Side-chain swaps in a minibinder against FliL

A proline sits partway along a valine-rich strand of FliL, a flagellar protein from Paracoccaceae. Its ring forms part of a mostly nonpolar surface with polar residues around the rim, and this is the site for a helical minibinder of 72 residues. All structures and outcomes here are computed, and none has been checked by experiment.

The target sequence: MKWLFPILMILVSASGGAAAGWWLRPAPDVAAADPELAALPEPAAEVSYYKLPNQFVVPVVENGRVAAVVLMSLTLQLRGEMAEQVAFQEPKLRDEFLKVLFERANVGGFRGNFTGESQVAQLRHSLVEAARLVLPGVVDDILITDLLRQDQ

The starting binder: SHYLQNIIRYMQEAGASVAELRRFIVLVNDALSKNDPDDRARARRRIERHLRGIPGINPRAFDDLHAFFAQN

Folding the sequences together gives this model.
Amino acid sequence: MKWLFPILMILVSASGGAAAGWWLRPAPDVAAADPELAALPEPAAEVSYYKLPNQFVVPVVENGRVAAVVLMSLTLQLRGEMAEQVAFQEPKLRDEFLKVLFERANVGGFRGNFTGESQVAQLRHSLVEAARLVLPGVVDDILITDLLRQDQ
Amino acid sequence: SHYLQNIIRYMQEAGASVAELRRFIVLVNDALSKNDPDDRARARRRIERHLRGIPGINPRAFDDLHAFFAQN
Repeated sequence: MKWLFPILMILVSASGGAAAGWWLRPAPDVAAADPELAALPEPAAEVSYYKLPNQFVVPVVENGRVAAVVLMSLTLQLRGEMAEQVAFQEPKLRDEFLKVLFERANVGGFRGNFTGESQVAQLRHSLVEAARLVLPGVVDDILITDLLRQDQ
Repeated sequence: SHYLQNIIRYMQEAGASVAELRRFIVLVNDALSKNDPDDRARARRRIERHLRGIPGINPRAFDDLHAFFAQN
């Protein structure tokens, strides 16, 4: 418990970076995109957070044995106030997330120090892709919270 | 609280296969997916039946299972 606190603080994404990325997309006129001509409205997309109510349990399999169990909670970062859309699709979201988590567990993705920056980023990307299959344009990012590993 | 850790330890001490351990975890996630109390109770009973099917399982596994779901 004491040594998990710094990990949880790293999972926050910066909203400014996402807005900047959208401003850099090329206009239809690739050869002469002009910021004044293609001036975008202020990117004031509201952000809300939706915590999935129940944990996910993921096995760590090593040498044909269950060496540990990882418990985690997921919080969705939503574009705007989309909680009703998420709640309606929650069973499908949970099913798709479990597929991602179990596939990752099967290839050893939770062995050792799986909380490194690269491994967490890859997992979050896969979870966001799964969320977009269920609810396109609703989930901007996924935060991994309440992370606990229980070794055998 | 280490309830799942203990249950998995008891299963392995009783000689449960990797497939039986995977099935247990699948059933736990299924129970955690239920919001309706009756659905959760049915899902927990499936977990209990799975544990009872493991010869020599430590009976404390059932106490720990109930304790785990009492937290949720």

The proline is target P59. The binder's second helix lays I25 against it, with N29 a turn further along, while the first helix meets target V57, V66, V69 and the stretch from Q150 to Q152. Each candidate makes one or more swaps in the working design, the best binder so far.

The first candidate, N29D, ranks far worse. Binder N29 hydrogen-bonds to the backbone of target V57 and rests against V57 and L98, whereas the aspartate version cannot be placed with confidence. Aspartate has nearly the same shape, so the likely trouble is losing a hydrogen-bond donor and bringing a charge into nonpolar surroundings.

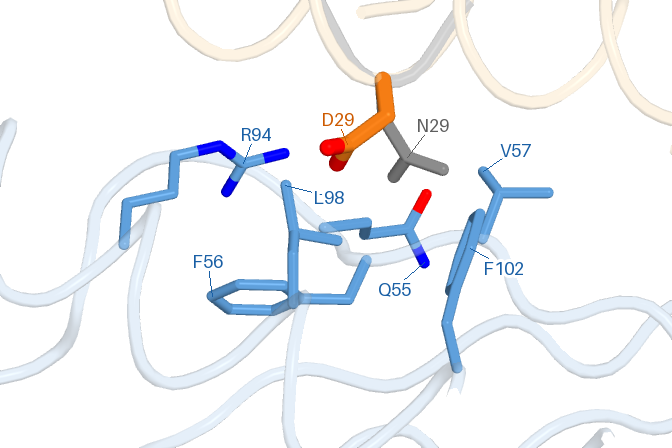
N29D on the earlier pose near target V57, R94 and L98, with the old side chain gray, the new one orange and target residues blue. Each close-up shows one of several predicted models, with close polar atoms joined by dashes; the text counts only contacts that most of the models share.

Q5M, I8H and N72G together give a poorer predicted binder. M5 adds contact with target A68 and V69 but gives up a hydrogen bond to the D151 backbone. H8 loses target V69, and G72 drops a faint contact with target Q55. Binder L21 also leaves target V66, so thinner nonpolar packing may contribute.

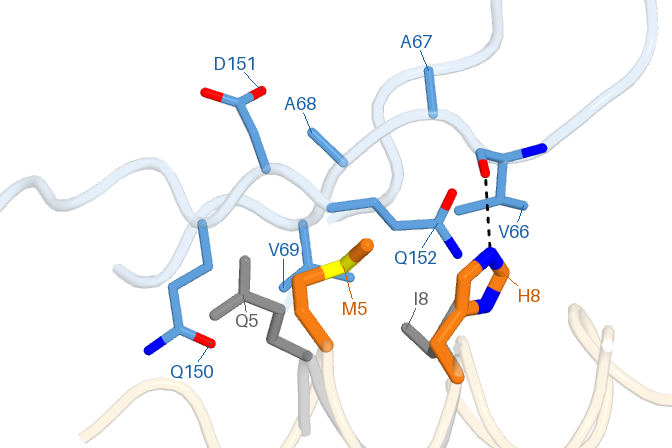
Q5M and I8H beside target V66, A68, V69 and Q150 to Q152.

The combination of L4Y, V18I and V26P is strongly disfavored by the calculation. Beforehand, binder L4 touches target V57, V18 meets target G64, and V26 grazes target F102. Afterward there is no reliable pose. Proline could disrupt the second helix, or tyrosine could crowd the interface.

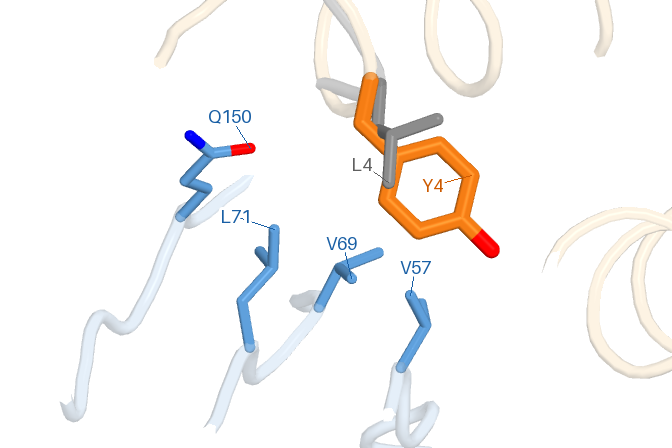
L4Y on the earlier pose, with target V57, V69, L71 and Q150.

S33G is computed to be favorable and enters the working design. Serine and glycine both only brush target R94, but binder N29 gains a backbone hydrogen bond to that arginine. Removing the side chain may let this part of the helix settle closer.

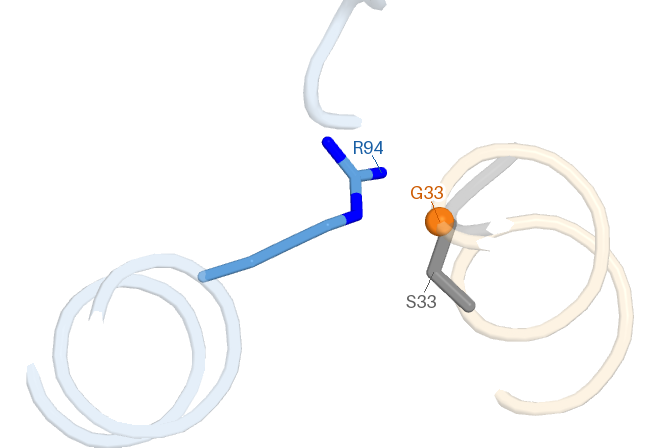
S33G next to target R94.

With R9K, N29T and L32F, the design ranks far worse. The original residues hydrogen-bond to target Q152, V57 and N54, respectively, and the candidate finds no convincing placement. Threonine may be too short to stand in for N29, though its effect cannot be separated from the others.

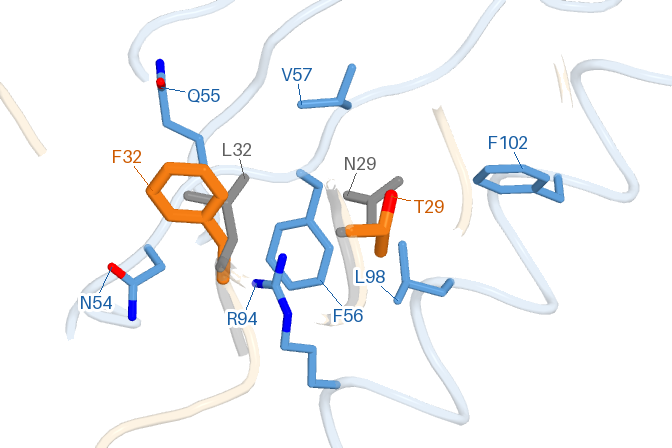
N29T and L32F on the earlier pose, near target N54, V57 and L98.

Q12E is computed to be roughly neutral, and the working design keeps its glutamine. A hydrogen bond to the backbone of target V66 gives way to a salt bridge with target R65, while binder I8 loses target V69 and binder R9 loses target Q152. The gain and losses plausibly cancel.

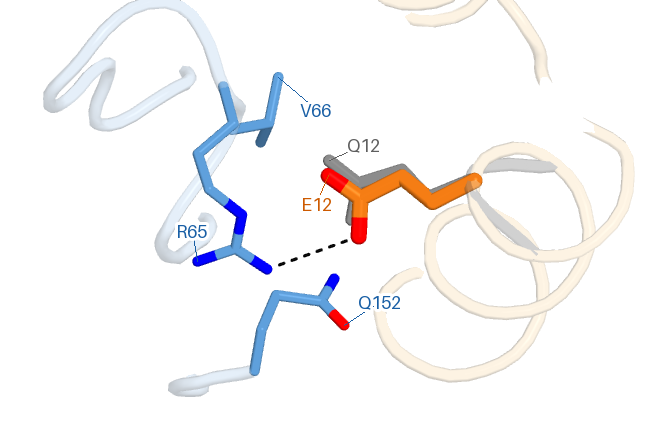
Q12E with target R65, V66 and Q152, the old binder overlaid on the new pose.

The calculation disfavors Q5R, Q12M and R22E as a set. All three positions give up hydrogen bonds, to the target's D151 backbone, V66 backbone and N106, respectively. R5 still lies against target D151, but M12 and E22 merely skim the surface, which probably does too little to compensate.

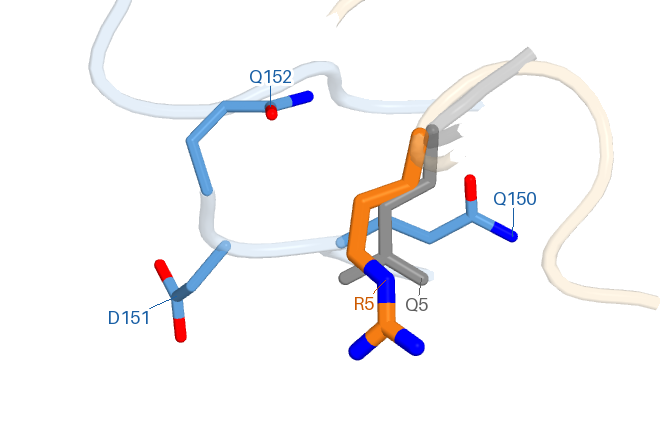
Q5R beside target Q150, D151 and Q152.

N29E is predicted to be severely damaging. With no dependable pose, the asparagine's links to target V57, R94 and L98 have no clear replacement. Glutamate shares aspartate's charge and inability to donate a hydrogen bond, and extra reach does not appear to help.

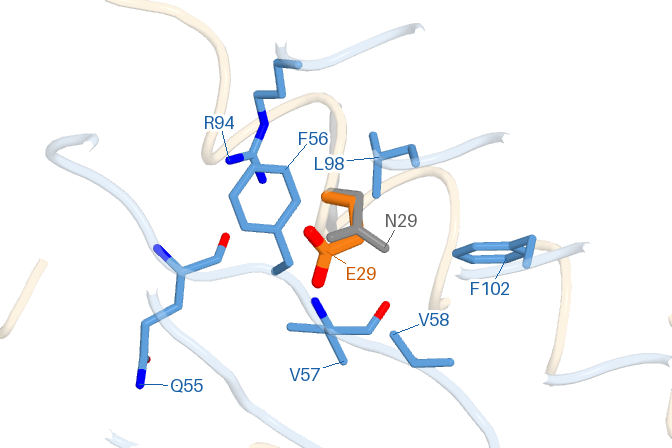
N29E on the earlier pose, among target V57, R94, L98 and F102.

Q5Y, L32G and G33A make a much poorer predicted binder. In the working design, Q5 engages target Q150 to Q152, the L32 backbone bonds to target N54, and G33 lies by target R94. The candidate's placement is too uncertain for contacts to show which swap is responsible.

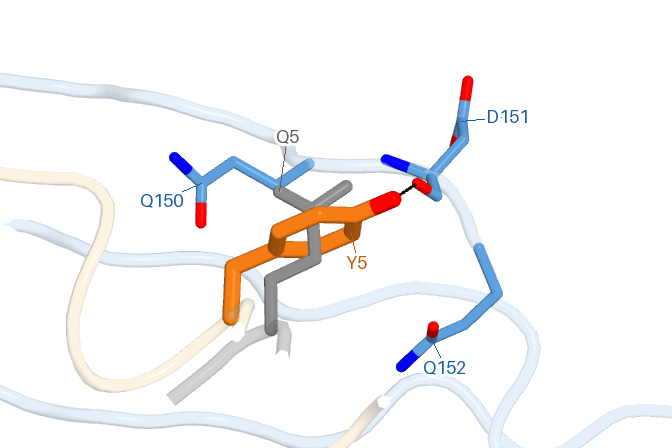
Q5Y with target Q150, D151 and Q152.

I25W ranks far worse. Isoleucine fits against target V57 and P59, while the tryptophan version has no trustworthy pose. Both side chains are hydrophobic, which suggests that the large, rigid ring is too bulky for this spot.

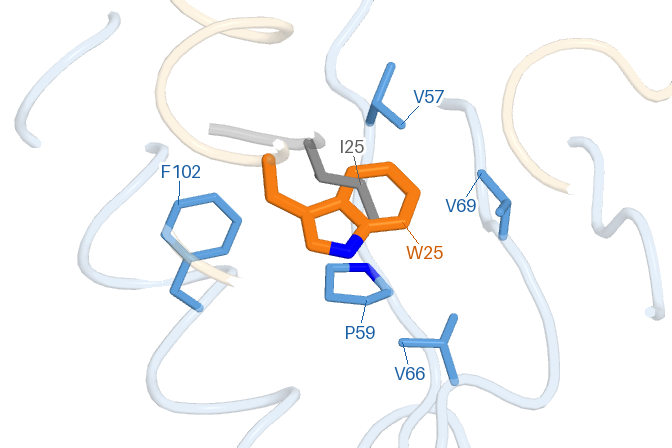
I25W among target V57, P59, V66, V69 and F102.

R22V is computed to be highly unfavorable. The arginine's hydrogen bond to target N106 disappears, valine makes no lasting contact, and the binder adopts a different pose. One lost bond does not clearly explain so large an effect.

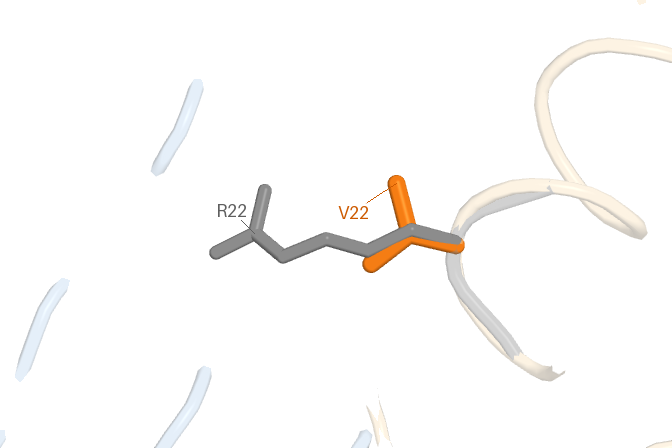
R22V with the old binder overlaid on the new pose and no target residue near enough to draw.

Together, I8H, L21F and I25R are predicted to be very damaging. The three original side chains cover the target's V57, P59, V66 and V69, and without them the binder cannot be placed reliably. Added polarity, bulk and charge could each be at odds with this nonpolar patch.

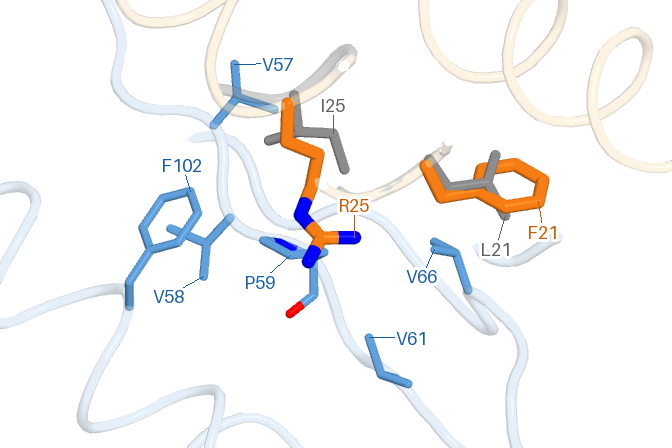
I25R and L21F on the earlier pose, by target V57, P59, V61 and V66.

Q5I gives a better predicted binder and is carried forward. Isoleucine gives up the hydrogen bonds to target D151 and Q152 and nestles against A68, V69, Q150 and Q152. Binder H2 gains target Q150, although binder I8 and R9 shed contacts. Nonpolar packing seems to outweigh those losses. Methionine reaches similar residues in the earlier Q5M candidate, where the accompanying swaps may mask a benefit.

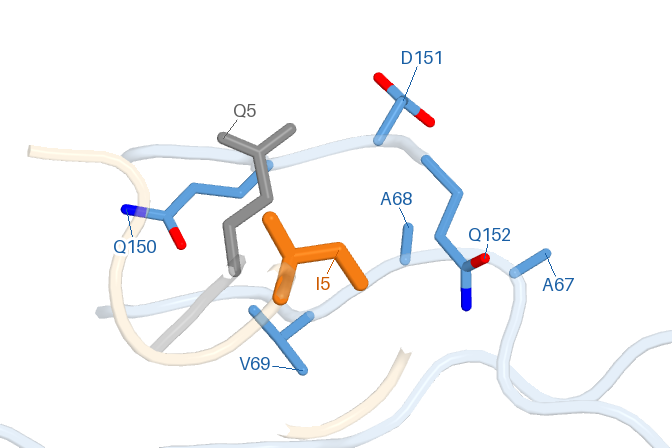
Q5I beside target A68, V69 and Q150 to Q152.

The calculation strongly disfavors I25E. Isoleucine at this stage touches target V57, P59 and F102, and glutamate keeps only P59. A carboxylate probably pays dearly for leaving water to sit among side chains that cannot offset its charge.

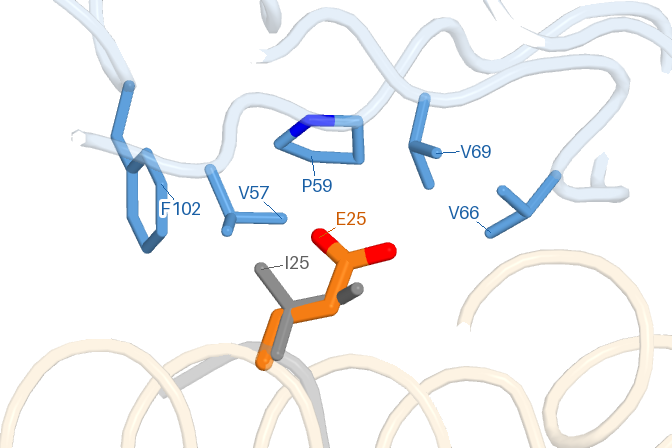
I25E near target V57, P59 and F102.

A candidate with H2Q, Q12W and N29E ranks far worse. It alters residues that contact target Q150, the R65 and V66 pair, and V57, and no credible pose emerges. N29E is already very damaging alone, so it may be enough to account for the result.

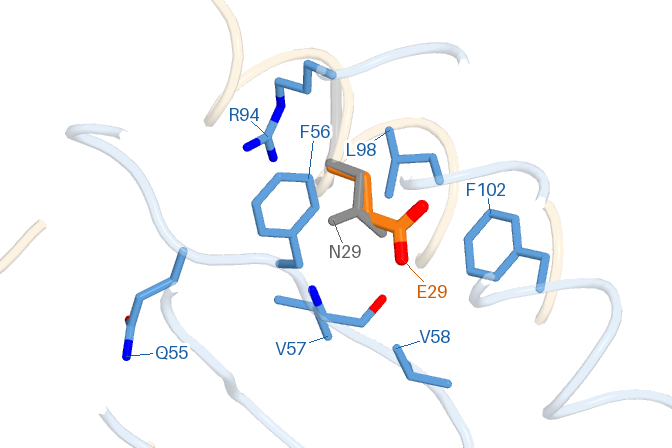
N29E on the earlier pose, with target F56, V57, R94 and L98.

L21V, R22I and R44I are jointly predicted to be advantageous, and all three join the working design. V21 keeps contact with target V66. I22 rests on target P59, replacing an arginine that by now has no stable partner, while position 44 has none before or after. Binder V18 also gains target R65, and binder R40 hydrogen-bonds to target N54, though I25 loses target F102. Covering the proline may help, but no swap is isolated here, and R22V shows that a nonpolar residue at 22 is no guarantee.

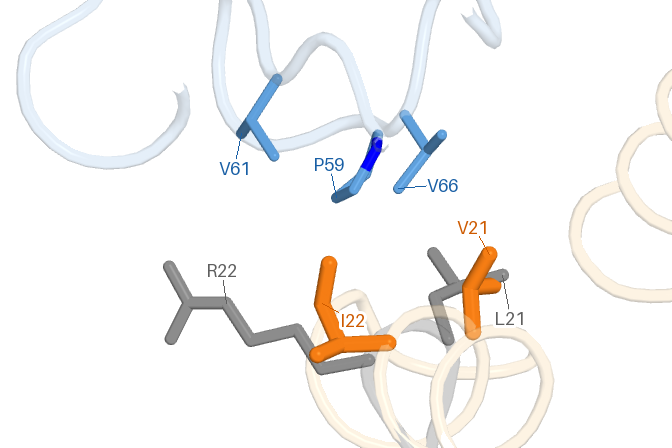
R22I and L21V beside target P59, V61 and V66.

That candidate is the best overall. It carries Q5I, L21V, R22I, S33G and R44I, ranks far better than the start, and has a confidently predicted interface.

Its sequence: SHYLINIIRYMQEAGASVAEVIRFIVLVNDALGKNDPDDRARAIRRIERHLRGIPGINPRAFDDLHAFFAQN

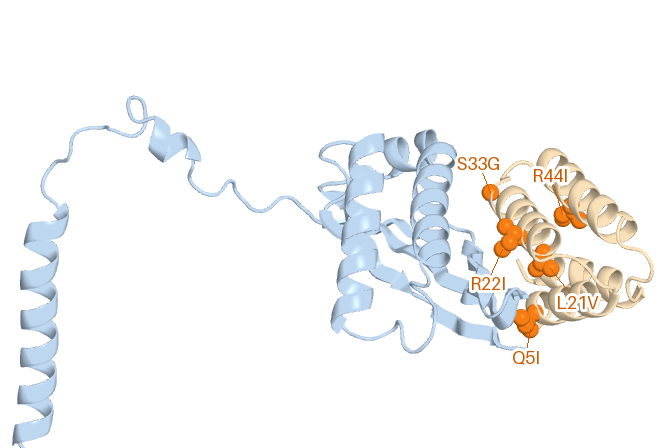
The final complex, with the target pale blue, the binder pale orange and side chains that differ from the start as orange spheres.

The predictions favor a binder that covers FliL's nonpolar strands with moderately sized aliphatic side chains and hydrogen-bonds to their backbone. The clearest preferences are asparagine at binder position 29, bonded to the backbone of target V57, and isoleucine at 25, against target V57 and P59. Isoleucine at 5 suits target A68 and V69, and glycine is preferred to serine at 33, near target R94. Binder I8 and V21 on target V66, and I22 on target P59, complete the patch, though their support comes only from combined swaps. Position 12 accepts either glutamine or glutamate beside target R65.

The calculations argue against an acid at 25 or 29, tryptophan at 25, and valine as a lone swap at 22. Proline within the second helix and polar replacements for binder I8 are also suspect, with less certainty because neither is tried alone.